Client: The target is a YCII-related domain-containing protein from Enterobacterales. Where does this antibody Fv sit on it?

Target sequence: MLHAITLEYAGTKHELEKYIDAHKKWLAENIKQGRVVFAGPLEDGTGGFILAHGTESAAVVEMLSDDPFVHQGLVRVEIKTIEPAICSGHFYAGWAGEAKSL

Starting Fv: VH: QVQLVQSGAEVKKPGASVKVSCKASGYTFILFFIEWVRQAPRQGLEWMGEILPLNAITRLNQKFKDRVTMTRDTSTSTVYMELSSLRSEDTAVYYCARSDLSIALAYWGQGTLVTVSS VL: DIVMTQTPLSLSVTPGQPASISCRSSQSVSSEIRPNGLYWYLHKPGQPPQLLIYEISNRASGVPDRFSGSGSGTDFTLKISRVEAEDVGVYYCMQALQLPLTFGGGTKVEIK

A model of the two together, with the target as the first chain:
Amino acid sequence: MLHAITLEYAGTKHELEKYIDAHKKWLAENIKQGRVVFAGPLEDGTGGFILAHGTESAAVVEMLSDDPFVHQGLVRVEIKTIEPAICSGHFYAGWAGEAKSL
Amino acid sequence: QVQLVQSGAEVKKPGASVKVSCKASGYTFILFFIEWVRQAPRQGLEWMGEILPLNAITRLNQKFKDRVTMTRDTSTSTVYMELSSLRSEDTAVYYCARSDLSIALAYWGQGTLVTVSS
Amino acid sequence: DIVMTQTPLSLSVTPGQPASISCRSSQSVSSEIRPNGLYWYLHKPGQPPQLLIYEISNRASGVPDRFSGSGSGTDFTLKISRVEAEDVGVYYCMQALQLPLTFGGGTKVEIK
Repeated sequence: MLHAITLEYAGTKHELEKYIDAHKKWLAENIKQGRVVFAGPLEDGTGGFILAHGTESAAVVEMLSDDPFVHQGLVRVEIKTIEPAICSGHFYAGWAGEAKSL
Repeated sequence: QVQLVQSGAEVKKPGASVKVSCKASGYTFILFFIEWVRQAPRQGLEWMGEILPLNAITRLNQKFKDRVTMTRDTSTSTVYMELSSLRSEDTAVYYCARSDLSIALAYWGQGTLVTVSS
Repeated sequence: DIVMTQTPLSLSVTPGQPASISCRSSQSVSSEIRPNGLYWYLHKPGQPPQLLIYEISNRASGVPDRFSGSGSGTDFTLKISRVEAEDVGVYYCMQALQLPLTFGGGTKVEIK
């Protein structure tokens, strides 16, 4: 399962700046542990996006609850869970589940 | 299907407190703010504050900050709004609502009438 | 606090005729990190408020295409192209740029 996570800013710029370093450390640890595939800012500047990998939605919720931005109420969260069906041959098979590589 | 179900109507005397509940279902309770909005008779809508159930962080309208307490019970997916030192002008319908990502106050409870009378 | 001012206070409309409601904010309801913070709600008697328009111009799910929102900066408009009996109620604009969330004073729409 892949989990598409959108974080929309709900705090002030000042509040976000206070926790940005802790948020980045949280991201880095979850990437290192294989729970996050990638993360990046939205192009319109309204928040960020995280692609997570795991079998259970409960694990993703637990991971997100430790994000300093989520914990401090500085973002609003949306999660869409995806069963991968097709993927590029360049997409790492460990994240693709049962997807057909084209 | 997001659903917010509120406790029933209440009648209170001036100086008392009221605690309104809002039970949520159909989504991941702890990750979404619950907002509280009221409408007094012949008045418009007024935002009172919000709570994040994950850790009970609140952001309160300055007008109410000394009289309002928001709490939650994650085991029942329920938030509570308590308004103390009630006055007659606190007579209103009280709503809970949930904002979605890009859509503020997208889902509303049915409302709870609170009547404050001598 | 951002003050939201609605005009008119009430409208009495012949069925099938257009209606237009104005909302003006005391400051911009957009920023770099929270653009388009203007919303419209309909409050019918005996029901909770219903979202009609989010982010200035987007119709919420199930809202008929006779409702449209427009505007920018501090000046916003809700239009109903053909008012129907089910459209009766009080319309509110709201800004979601910053806390506290603030609503306009409301516009009551009635059928003549």

Consultant: It covers a patch of strands with the neighboring helices and loops. All structures and changes in binding described here are predictions rather than measurements. Numbering is sequential along each chain; antibody residues are marked VH or VL, and unmarked ones belong to the target.

Client: The first round is VH S99P in CDR-H3, where serine only grazes Arg76. What happens?

Consultant: Predicted binding is greatly improved, and this becomes the parent sequence. Proline rests against Arg76, and VH Leu101 gains packing and a backbone hydrogen bond there, although VH Glu35 and VH Glu50 lose their salt bridges to it. Proline probably holds the loop in a shape that suits the strand.

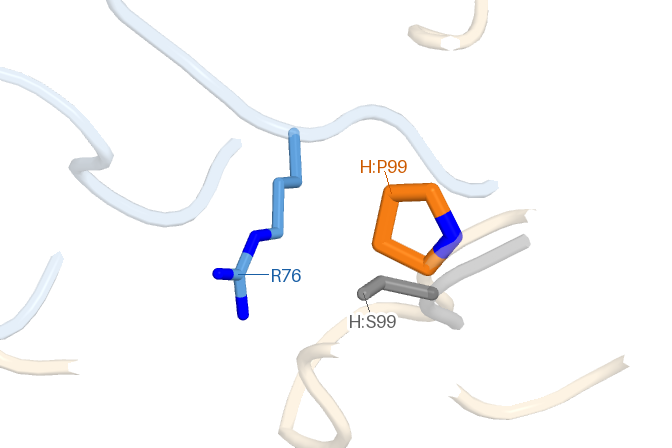
VH S99P beside Arg76, with the old side chain gray, the new one orange and target residues blue. These views use one predicted model apiece and draw its polar contacts as dashes; the text counts only contacts that most of the models share.

Client: What about VH I30Y in CDR-H1, where isoleucine lies against Val61?

Consultant: It scores far below the parent sequence and is dropped. No reliable pose emerges, so it is only an inference that the ring is too bulky beside this helix.

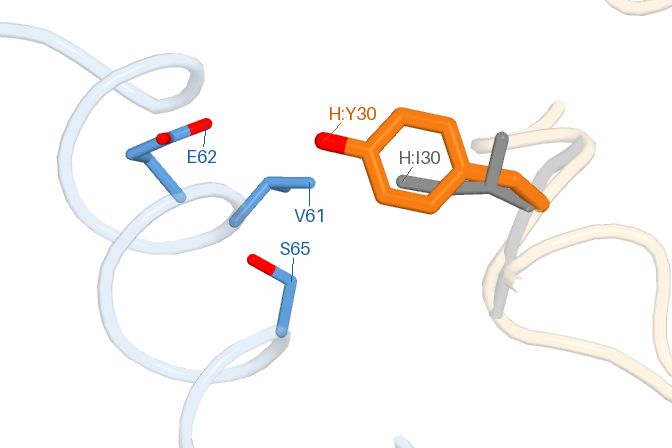
VH I30Y with Val61, Glu62 and Ser65.

Client: In CDR-L1, VL Ile33 touches Tyr9 and Lys13. How does VL I33V fare?

Consultant: Predicted binding is reduced, so isoleucine stays. Valine keeps Tyr9 but loses Lys13, which forms a salt bridge with VL Glu32. The shorter side chain seems to lack the necessary reach.

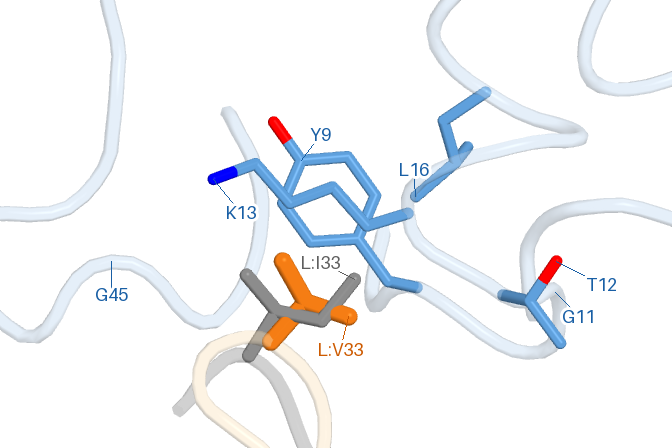
VL I33V with Tyr9, Lys13 and Leu16.

Client: And VH L101W? The leucine contacts Thr6, Glu8, Arg76 and Glu78, and its backbone hydrogen-bonds to Arg76.

Consultant: Predicted binding is sharply reduced, and leucine stays. The complex cannot be placed with confidence; tryptophan plausibly overfills the space against these strands.

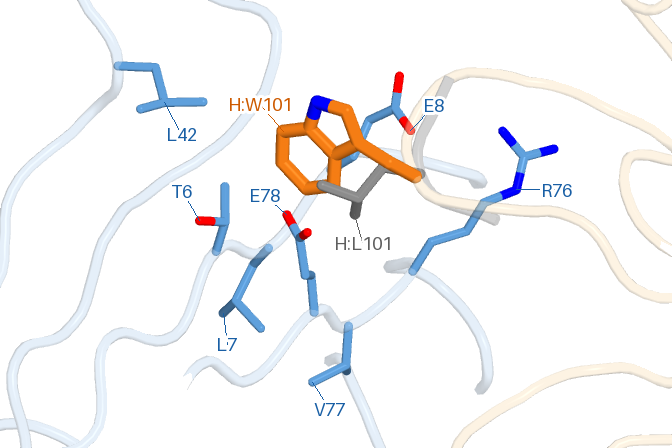
VH L101W with Thr6, Glu8, Arg76 and Glu78.

Client: Next is VH I57L + VL G37K. The CDR-H2 isoleucine leans on Gln72, while the CDR-L1 glycine has no stable contact.

Consultant: The pair scores above the parent sequence and is carried forward. Leucine still meets Gln72, and lysine just reaches Glu8. VH Asn55 gains a hydrogen bond to His71, while some contacts go, including VH Leu54 with Val70. A positive charge near acidic Glu8 may help, but neither mutation can be credited alone.

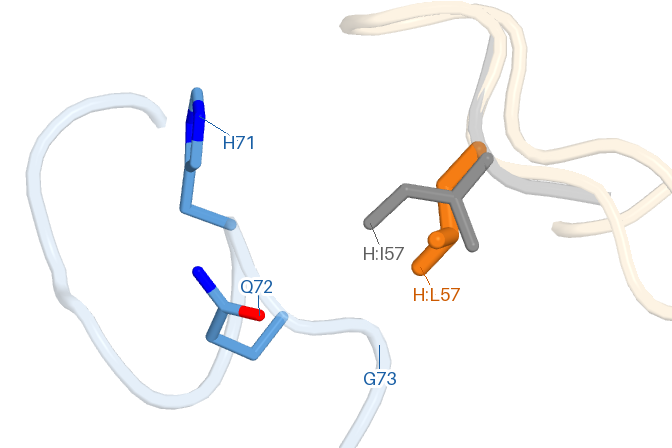
VH I57L with His71, Gln72 and Gly73.

Client: What of VH F32N + I103S? The phenylalanine in CDR-H1 brushes Val77, and the isoleucine in CDR-H3 brushes Arg76.

Consultant: Predicted binding is improved, and both join the parent sequence. Asparagine still only skims Val77, but serine hydrogen-bonds to Arg76. VH Leu31 gains Leu64, and VH Asp100 no longer sits near the like charge of Glu78, though VH Ser102 loses its hydrogen bonds to Glu8. Polar groups may suit these spots better than loosely packed hydrophobic ones, with each mutation's share unknown.

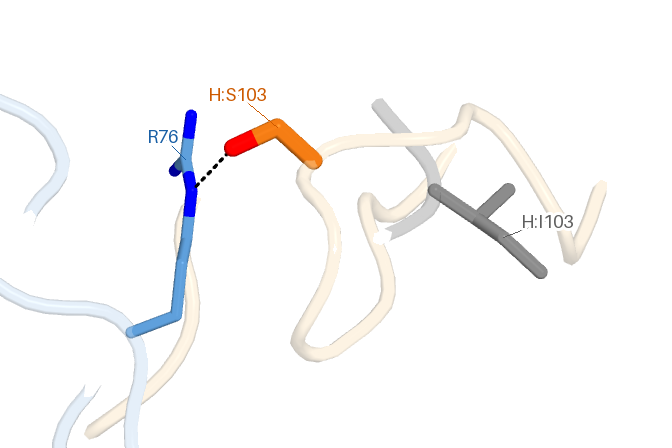
VH I103S with Arg76.

Client: Then VL I33M + R34L. The isoleucine touches Tyr9 and Lys13. The arginine lies against Tyr9 and Ala10, hydrogen-bonds to the Tyr9 backbone and sits near positively charged Arg76.

Consultant: Predicted binding is essentially unchanged, and the parent sequence stands. Methionine adds Leu16; leucine keeps the packing but loses both the hydrogen bond and the charge repulsion. Gains and losses may cancel.

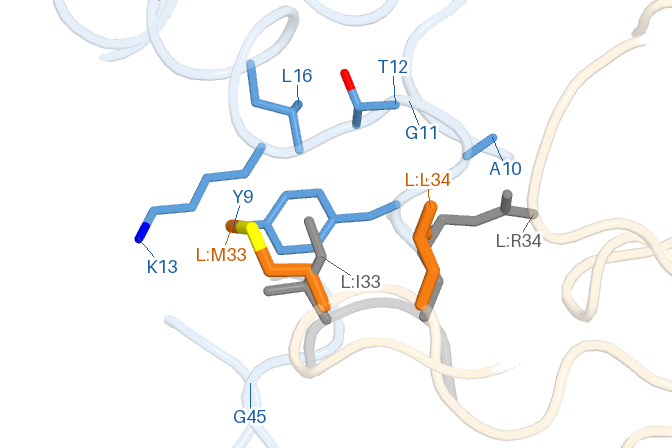
VL I33M + R34L with Tyr9, Ala10, Lys13 and Leu16.

Client: How about VL R34W + P35W, replacing that arginine and the proline that rests on Thr46?

Consultant: This scores below the parent sequence and is set aside. VL Trp34 meets Tyr9 and Lys13 without the backbone hydrogen bond, VL Trp35 finds no lasting contact, and VL Ile33 loses Tyr9. Two large rings, with the proline gone, may distort the loop.

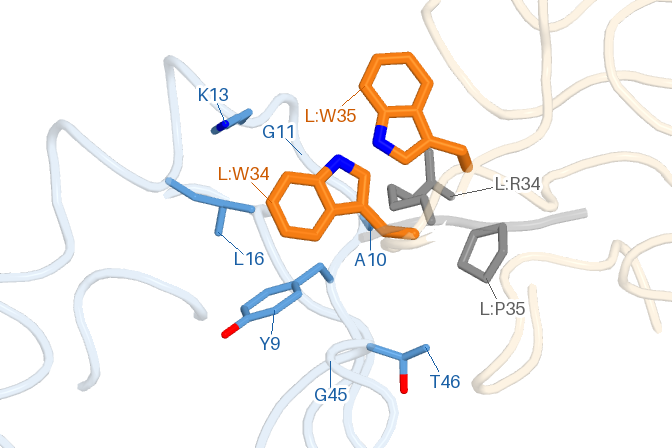
VL R34W + P35W with Tyr9, Lys13 and Thr46.

Client: VH I30V + L101I alters the isoleucine on Val61 and the leucine spanning Thr6, Glu8 and Arg76 through Glu78. What follows?

Consultant: It scores about level with the parent sequence, which is retained. Valine only grazes Val61, and isoleucine keeps the strand contacts except Thr6. Modest aliphatic swaps appear tolerable at both positions, unlike the large aromatics.

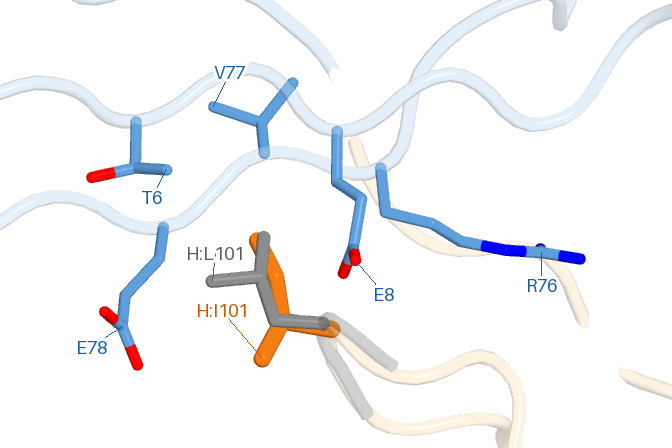
VH L101I with Thr6, Glu8, Arg76, Val77 and Glu78.

Client: And VH D100G + S103F? The aspartate lightly touches Arg76, and the serine hydrogen-bonds to it.

Consultant: Predicted binding is reduced, so neither is kept. Glycine skims Glu78, and phenylalanine spreads over Glu8, Tyr9, Ala10 and Arg76. Salt bridges form elsewhere, but the serine's hydrogen bond goes, and VH Leu101 loses its packing with Glu8 and Arg76. The ring or the more flexible backbone may unseat CDR-H3.

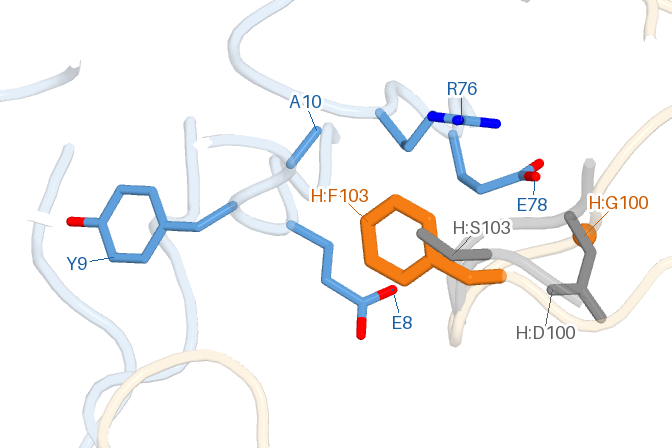
VH D100G + S103F with Glu8, Tyr9, Ala10, Arg76 and Glu78.

Client: This round is VH L54R + VL I33T. The CDR-H2 leucine contacts Ser65 and His71, and the isoleucine contacts Tyr9 and Lys13.

Consultant: The variant scores below the parent sequence and is dropped. Arginine hydrogen-bonds to Ser65 and forms a salt bridge with Asp66 but leaves His71, while threonine loses Lys13, as valine did. Lost packing may outweigh the polar gains, although the two effects cannot be separated.

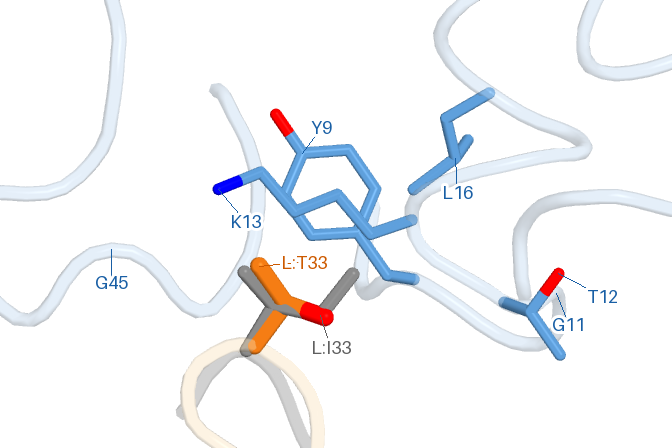
VL I33T with Tyr9, Lys13 and Leu16.

Client: What does VH F33Y + VL R34F do? The CDR-H1 phenylalanine sits on Gly73, and the arginine on Tyr9 and Ala10.

Consultant: It reduces predicted binding, leaving the parent sequence in place. Tyrosine hydrogen-bonds to the Gly73 backbone, while VH Arg59 loses its own bond there and pairs with Glu15. VL Phe34 adds Thr12 and Leu16 but lacks the hydrogen bond to Tyr9, and VL Ile33 loses Tyr9. The new contacts seem to come at their neighbors' expense.

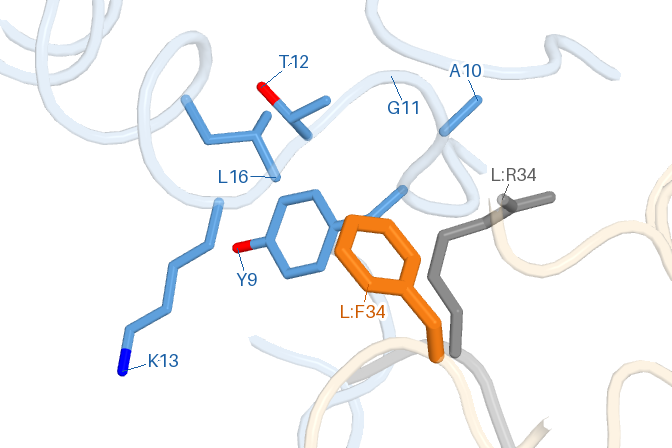
VL R34F with Tyr9, Ala10, Thr12 and Leu16.

Client: And VL R34T alone, at that arginine beside Tyr9 and Ala10?

Consultant: Predicted binding is about the same, and arginine stays. Threonine keeps only the packing with Tyr9. This suggests that arginine's other contacts are worth little, or are offset by repulsion from Arg76.

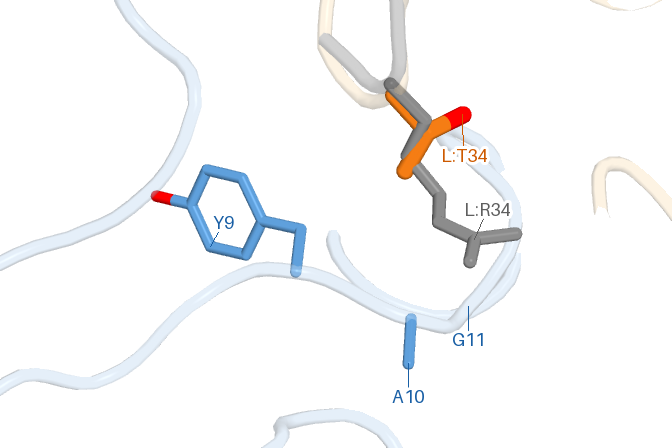
VL R34T with Tyr9, Ala10 and Gly11.

Client: How does VL I33Y compare, replacing the isoleucine against Tyr9 and Lys13?

Consultant: It scores roughly even with the parent sequence and is not adopted. Tyrosine holds both contacts and adds Leu16, while salt bridges link VL Glu32 to Lys13 and VL Lys37 to Glu8. Reaching Lys13 may be enough here; the contacts do not explain why the extras bring no gain.

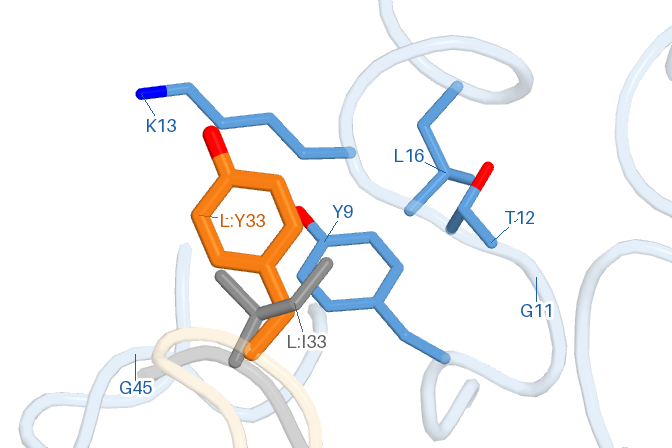
VL I33Y with Tyr9, Lys13 and Leu16.

Client: What about VL V29L in CDR-L1, where valine makes no consistent target contact?

Consultant: Predicted binding is effectively unchanged, so valine remains. Leucine also stays off the target, which probably accounts for the result, even though VL Glu32 gains a salt bridge with Lys13.

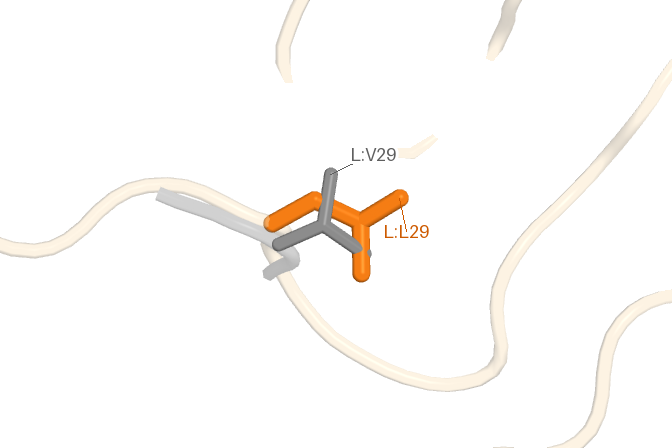
VL V29L, with no target residue near enough to be drawn.

Client: Which design ranks highest overall?

Consultant: The one carrying VH F32N + I57L + S99P + I103S and VL G37K. It scores far above the start, and its interface is predicted with confidence.

Final Fv: VH: QVQLVQSGAEVKKPGASVKVSCKASGYTFILNFIEWVRQAPRQGLEWMGEILPLNALTRLNQKFKDRVTMTRDTSTSTVYMELSSLRSEDTAVYYCARPDLSSALAYWGQGTLVTVSS VL: DIVMTQTPLSLSVTPGQPASISCRSSQSVSSEIRPNKLYWYLHKPGQPPQLLIYEISNRASGVPDRFSGSGSGTDFTLKISRVEAEDVGVYYCMQALQLPLTFGGGTKVEIK

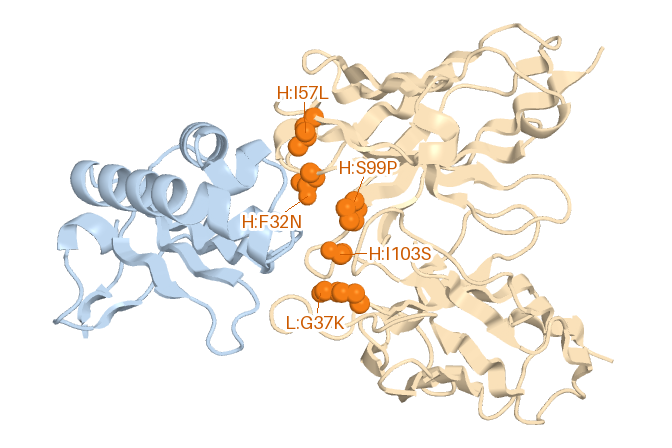
The final complex, with the target pale blue, the binder pale orange and side chains that differ from the start as orange spheres.

Client: So what does this target want from a binder?

Consultant: The predictions favor a CDR-H3 fitted around Arg76, with proline at VH 99 and a medium aliphatic side chain at VH 101 lying across the strands. They also favor small, polar VH Ser103 with VH Asn32, and VH Leu57 with VL Lys37, though only as pairs.

Along the helices, the favored design sets aliphatic VH Ile30 and VH Leu31 on Val61 and VH Leu54 on Ser65 and His71. VH Phe33 covers Gly73, while VH Asn55 and VH Arg59 hydrogen-bond along His71 to Gly73. VL 33 does best with a side chain long enough to span Tyr9 and Lys13, whereas VL 34 need not be arginine.

Above all, the predictions disfavor large aromatics at VH 30 and VH 101, followed by short side chains at VL 33. Aromatics at VH 103, VL 34 and VL 35 are also suspect, although they appear only in paired mutations. Extra contacts alone do not reliably improve predicted binding, especially when they displace existing ones.